# Side-chain substitutions in a nanobody designed against diadenosine polyphosphate hydrolase

The target is a bacterial diadenosine polyphosphate hydrolase: MNCPFCKINNVILETPLFKVIRDKYPVAPGHTLIIPKRHAVTYFDLTGEEVDELWTMVGEIKVGLDNEFEPDGYNVGFNVGETAGQTVMHCHIHIIPRYSGDMEDPRGGVRGVIPDKQKY

The starting binder is a nanobody (VHH): QVQLVESGGGLVQAGGSLRLSCAASGAKSRFAIMTWFRQAPGKEREFVAAVLGKSGITTYLPSVKGRFTISRDNAKNTVYLQMSSLKPEDTAVYYCGGGTILSAFNSENYDYWGQGTQVTVSS

In silico complex, binder last:
């Protein structure tokens, strides 16, 4: 099976359980993916040890992105299943730096996964 | 005025152990990531190991994994490389580096480097 995330080159950081890359199709400067080395399909397939290391890494990567890009905010998340927009069936967590003015009205944040429901 | 000073290198027989130390000092010596790279004569500088600042999460060159352990003492602002089961191919000058960008494998992304310490492993 040809999984694009099982054979990742050009990693910027590797840990015992994860590889870290910049997203190939970034939505903003510094858009980063955290990808388990094991072929786990979704976040909910991760082991307890993987989950613990993942969230520790999110904090470390945020500090590194602060230093490199000085963003004004972040969205962090993942998609589970085709219905939620998962297209690569290998778990990957997005860290998306945000910059003032990058969107006309960002209020609602992740509610925008259904665009008509972002504002309330 | 950031300084990184390596120590602990020397001559050791194959199968032996060494512990390298790297003391960081200076006003801007608080790094998000610290690393060891090595360079053998006629070869490019090679990543060996890195450790993240607060968490202590580590990464290793595959050929040294299980034999080398990197660790960090934040109180002393010092990073260590415990090397065990040394092989002649581990012979190199070992350089300590520090950086603010979380990118482990590209030596150009580290802000400061020490002068290096020689490790020689004889058969």
């Amino acid at each position: 099976m040809n999984c694009p995330f099982c054979k990742i080159n050009n990693v910027i950081l590797e840990t015992p359980l994860f590889k870290v890359i910049r997203d190939k199709y970034p939505v903003a400067p510094g858009h980063t993916l955290i990808i388990p080395k094991r072929h786990a399909v979704t976040y909910f397939d991760l082991t307890g040890e993987e989950v613990d290391e993942l969230w520790t890494m999110v904090g470390e990567i945020k500090v590194g992105l602060d230093n490199e890009f000085e963003p004004d905010g972040y969205n962090v998340g993942f998609n589970v299943g085709e219905t939620a927009g998962q297209t690569v069936m290998h778990c990957h967590i997005h860290i998306i730096p945000r910059y003032s003015g990058d969107m006309e009205d960002p209020r609602g944040g992740v509610r925008g996964v259904i665009p008509d429901k972002q504002k309330y | 005025q950031v300084q990184l000073v390596e120590s602990g290198g020397g001559l050791v027989q194959a199968g032996g152990s060494l512990r390298l130390s790297c003391a960081a000092s200076g006003a801007k010596s608080r790094f998000a990531i610290m690393t060891w790279f090595r360079q053998a004569p006629g070869k490019e500088r090679e990543f060996v190991a890195a450790v993240l600042g607060k968490s202590g999460i580590t990464t290793y060159l595959p050929s040294v994994k299980g034999r080398f352990t990197i660790s960090r003492d934040n109180a002393k602002n010092t990073v260590y490389l415990q090397m065990s089961s040394l092989k002649p191919e581990d012979t190199a000058v070992y350089y300590c580096g520090g950086g603010t960008i979380l990118s482990a494998f590209n030596s150009e992304n580290y802000d400061y480097w020490g002068q290096g310490t020689q490790v020689t492993v004889s058969s």

The site combines a target strand, I12 to T15, with a helix bearing T56, E60, G64, N67 and E68, and the nanobody meets both through CDR2 and CDR3. Numbering is sequential along each chain and follows no antibody scheme. All structures and outcomes are computed, and none has been measured. Each mutant is compared with the working design, the best sequence up to that point.

## CDR3 along the helix, and CDR1

I101H/L102H replaces two CDR3 residues: I101 rests on target E68, and L102 on target E60 and G64. The mutant is predicted to bind far worse. It has no reliable pose, so contacts cannot be assigned, but polar rings may be poor replacements for aliphatic groups against this helix.

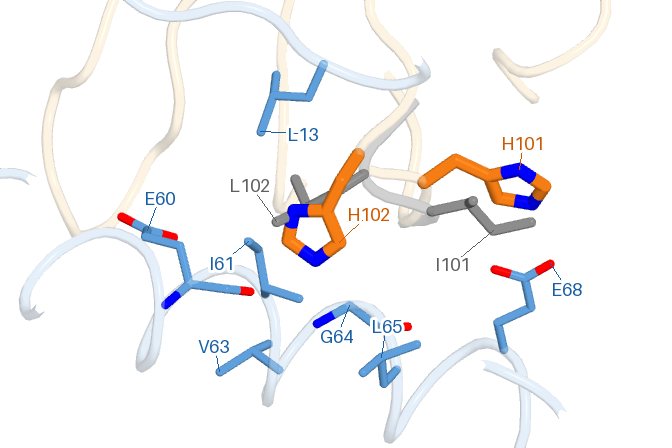
I101H/L102H overlaid on the earlier pose near target E60, G64 and E68, with old side chains gray, new ones orange and target residues blue. In every panel, a dashed line is a polar contact in that particular model; the discussion ignores those that don't recur across predictions.

T100E alters a CDR3 threonine that lies against target N67 and hydrogen-bonds to it through the backbone. Predicted affinity decreases. The glutamate keeps both contacts and adds a side-chain hydrogen bond, so the contacts do not explain the loss.

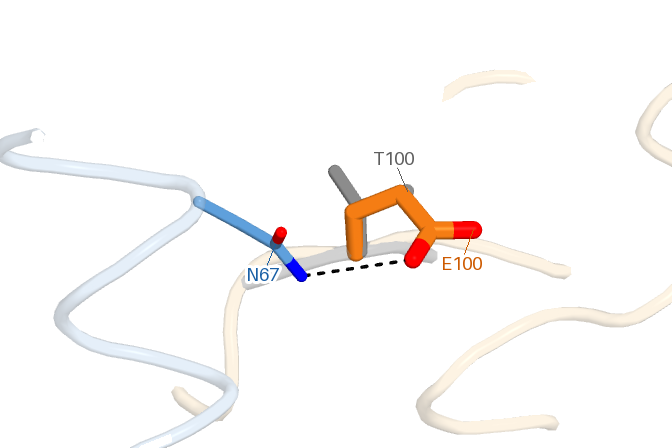
T100E beside target N67.

K28T changes a CDR1 lysine with no persistent target contact. The modelled interaction gets stronger, and K28T enters the working design. The threonine makes no lasting contact either, but binder L102 now reaches target L13, which suggests an indirect effect on how the loops sit.

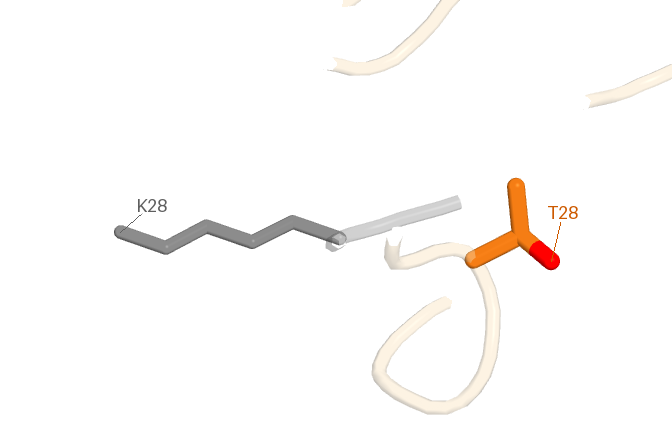
K28T, with the earlier binder overlaid on the mutant's pose and no target residue near enough to draw.

## CDR2 and CDR3 across helix and strand

G53L adds a side chain to a CDR2 glycine that only grazes target E60. Predicted affinity is essentially unchanged, and the glycine stays. The leucine backbone hydrogen-bonds to E60 while binder S55 loses its packing there, so the changes may cancel.

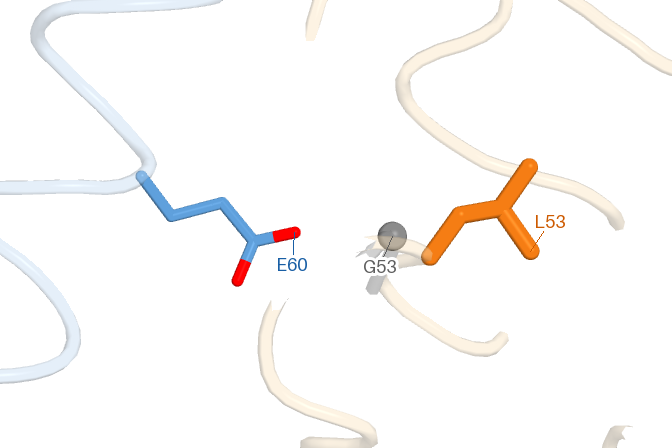
G53L beside target E60.

T58S/T100V replaces T58 of CDR2, which brushes target E14, T15 and P16, and T100, the partner of target N67. The predicted effect is neutral, and neither substitution is kept. Serine still skims T15 and P16, and valine preserves both N67 contacts, suggesting that the T100 hydroxyl is dispensable.

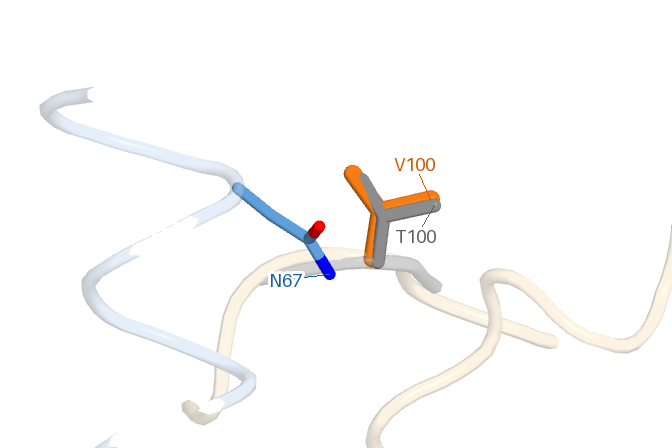
T100V beside target N67.

T58Y/I101N changes the same lightly engaged T58 together with the isoleucine on target E68. The modelled interaction gets much weaker. Tyrosine lies against target P16 and asparagine still meets E68, but binder L102 loses its packing against target L13 and E60. Either the added bulk or the added polarity could be unsettling CDR3.

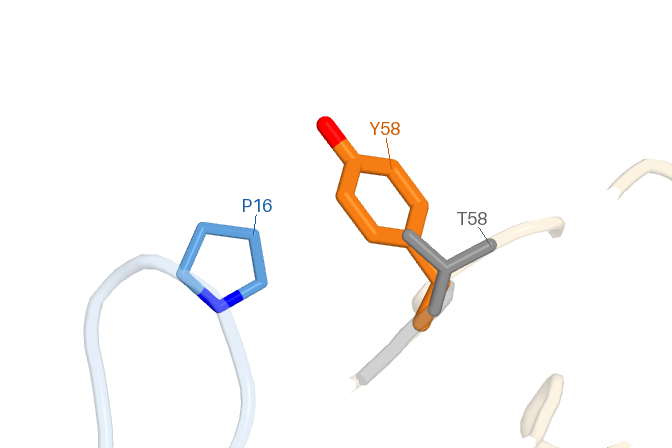
T58Y beside target P16.

L52H/I57Q acts on two CDR2 residues that bridge strand and helix: L52 touches target L13 and E60, and I57 touches target T15, T56 and M57. The pair is computed to be highly unfavorable, and the binder cannot be placed with confidence. Polar groups probably suit this partly nonpolar surface poorly, although the two effects cannot be separated.

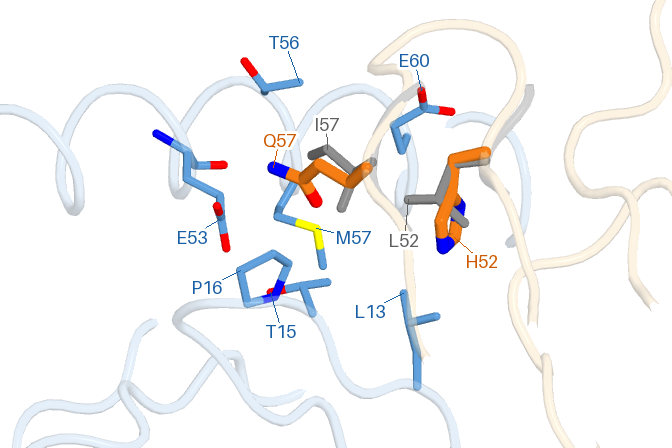
L52H/I57Q overlaid on the earlier pose near target L13, T15, T56, M57 and E60.

G53E/S55Q changes two CDR2 residues at target E60. G53 scarcely contacts it, whereas S55 sits against it with backbone and side-chain hydrogen bonds. Predicted affinity decreases sharply, and no dependable pose emerges. The new carboxylate may repel E60, and glutamine may be too long to reproduce the serine's bond.

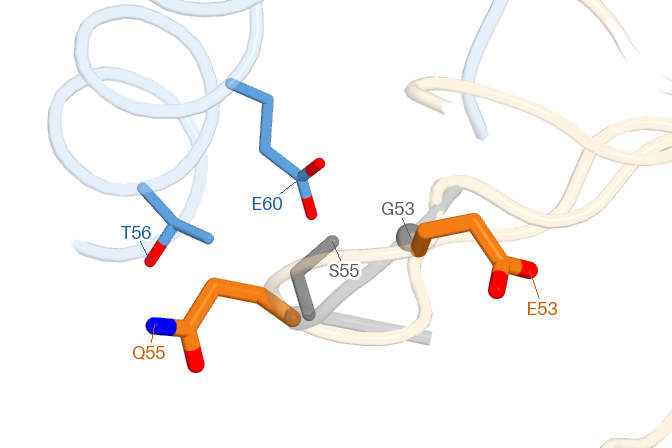
G53E/S55Q with target T56 and E60.

T59P/S103D involves the strand, where binder T59 hydrogen-bonds to the backbone of target E14 and binder S103 lightly touches target I12. The predicted effect is strongly negative, leaving the binding mode uncertain. Proline cannot donate a hydrogen bond and constrains the backbone, while aspartate is costly to desolvate; either could be responsible.

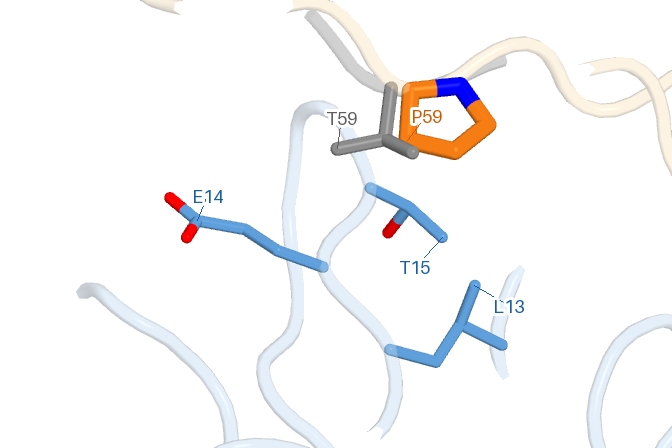
T59P with target L13, E14 and T15.

## Around target N67, E68 and E60

T58A/T100E trims the threonine that brushes target E14 to P16 and again replaces the one on target N67. This mutant is predicted to bind better, and both substitutions join K28T in the working design. Alanine remains marginal at T15 and P16, glutamate keeps the backbone bond and packing at N67, and binder L102 loses its packing on target E60. These contacts do not account for the gain. Since T100E alone is computed to be unfavorable in the starting sequence, either T58A outweighs it or its effect depends on the other substitutions present.

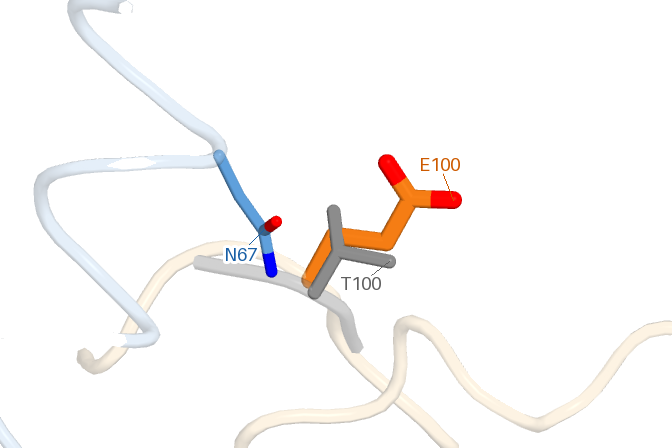
T100E, from the T58A/T100E mutant, beside target N67.

R30D reverses the charge of a CDR1 arginine that, in the working design, leans on target N67 and makes a backbone hydrogen bond to it. The modelled interaction gets weaker. Aspartate holds no stable target contact; binder L102 regains target E60, but binder K65 approaches the like-charged target K37. The long arginine side chain probably helps hold CDR1 against the helix, whose acidic residues may also repel aspartate.

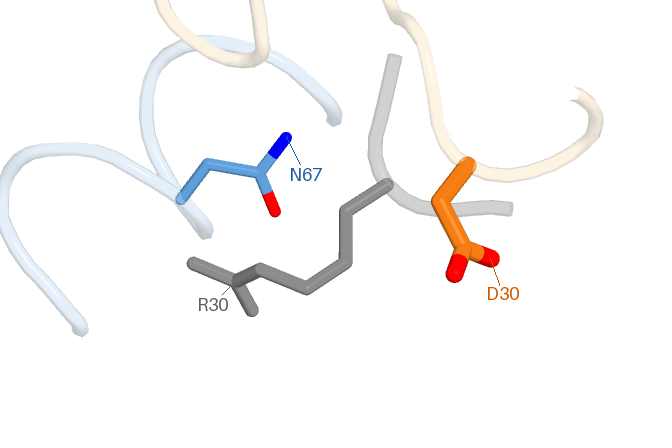
R30D with target N67.

S55D/I101F replaces the serine bonded to target E60 and the isoleucine on target E68. The mutant is predicted to bind much worse and yields no trustworthy pose. Repulsion between aspartate and E60 is a plausible cause, though the larger phenylalanine may also fit badly.

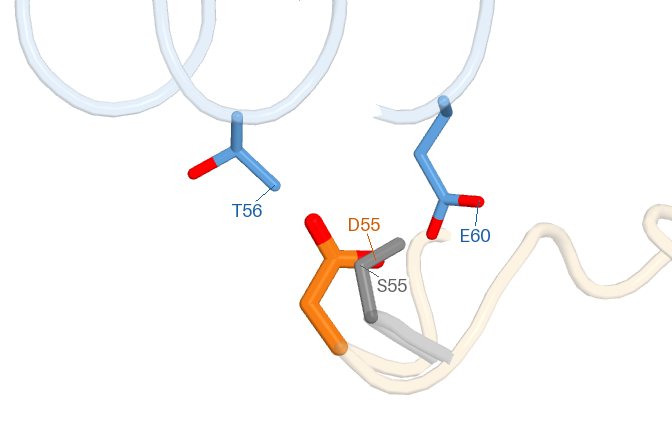
S55D overlaid on the earlier pose near target T56 and E60.

I101N, now on its own, changes the CDR3 residue resting on target E68. It is computed to be unfavorable. Asparagine still contacts E68, so the difference may lie in the quality of the contact, with isoleucine better matched to the glutamate's methylene groups.

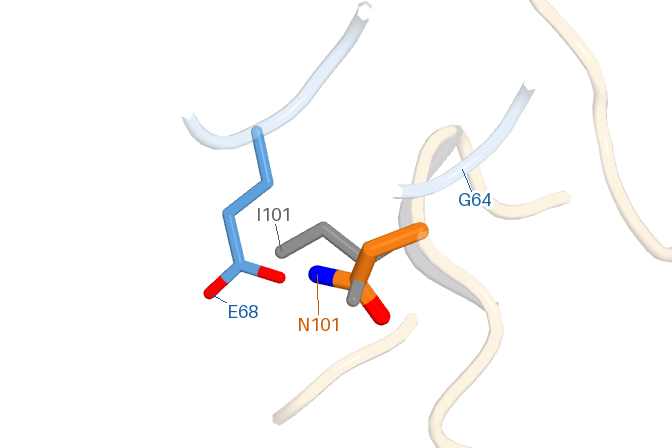
I101N with target G64 and E68.

## The strand edge and the neighboring helix

S55H/F105Q alters the serine at target E60 and the CDR3 phenylalanine that covers target V11 to E14. Predicted affinity decreases steeply, and the pose is unresolved. Histidine may crowd E60, and glutamine gives up an aromatic surface against a largely hydrophobic stretch, but neither effect is isolated.

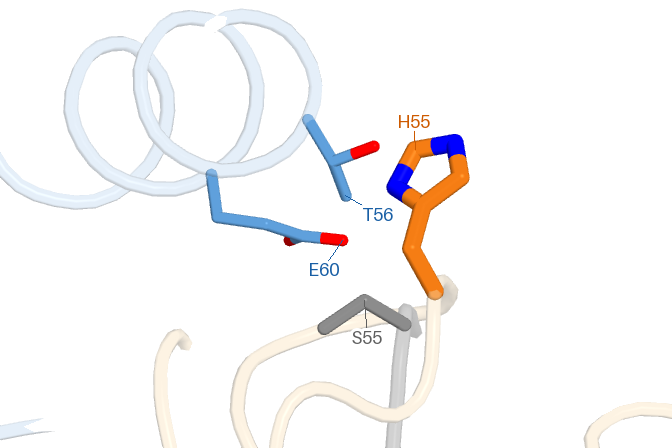
S55H with target T56 and E60.

T59G removes the CDR2 side chain that hydrogen-bonds to the backbone of target E14. The predicted effect is negative. Glycine retains only a faint contact with E14, so the missing hydroxyl is the likely cause, perhaps along with added flexibility. The earlier proline lacks this hydroxyl too.

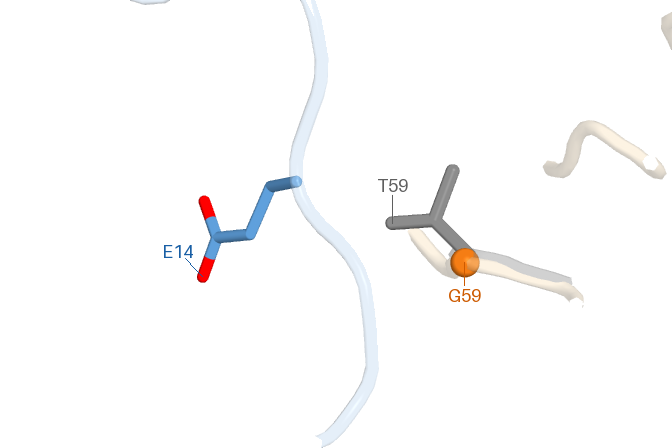
T59G beside target E14.

K54R/A104M changes two residues that bond through their backbones. K54 in CDR2 bonds to target E60, while A104 in CDR3 pairs with the backbone of target I12 and touches L13. Predicted affinity increases, and both substitutions are kept. The backbone bonds persist, arginine adds packing on target G59 and V63, and methionine extends to target E14. Binder T59 also settles against E14, although binder L102 loses target L13. The new side chains probably help by covering more surface, but their separate contributions are unknown.

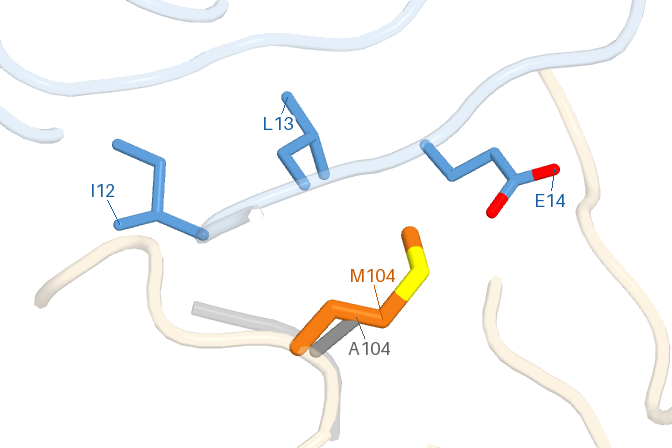
A104M with target I12, L13 and E14.

## The interface as a whole

The best design overall is K28T/K54R/T58A/T100E/A104M. It is predicted to bind far better than the starting nanobody, with a confidently modelled interface.

Its sequence is: QVQLVESGGGLVQAGGSLRLSCAASGATSRFAIMTWFRQAPGKEREFVAAVLGRSGIATYLPSVKGRFTISRDNAKNTVYLQMSSLKPEDTAVYYCGGGEILSMFNSENYDYWGQGTQVTVSS

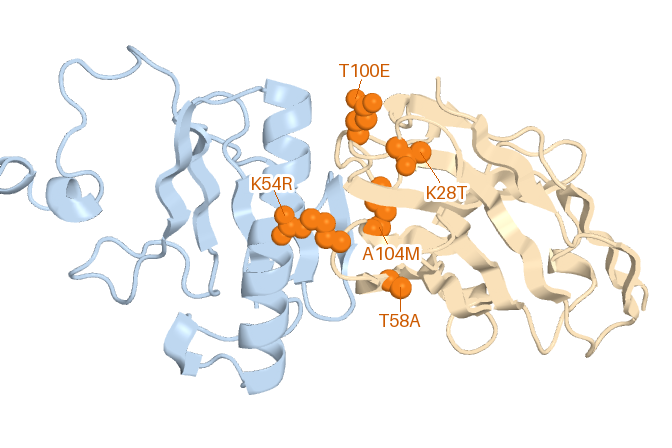
The final complex, with the target pale blue, the binder pale orange and the side chains that differ from the start shown as orange spheres.

Along the target helix, the predictions favor a small, neutral hydrogen-bond donor at binder position 55 facing E60, arginine at 30 against N67, and aliphatic residues at 101 and 102 over I61, G64 and E68. Along the strand, they favor threonine at binder position 59 for the backbone of target E14, and a preserved backbone pairing between binder 104 and target I12. Hydrophobic L52, I57 and F105 complete the binder's surface, and R54 with M104 extends it. Single substitutions support the preferences at 30, 59 and 101, as well as threonine at 28 outside the interface; the others rest on paired changes.

Binder position 100 keeps its backbone bond to target N67 with every side chain tried, and alanine or serine appears acceptable at 58. The predictions disfavor aspartate at 30, asparagine at 101 and loss of the hydroxyl at 59. With the caution due to paired changes, they also argue against acidic residues next to target E60 and against polar replacements for the binder's hydrophobic contacts.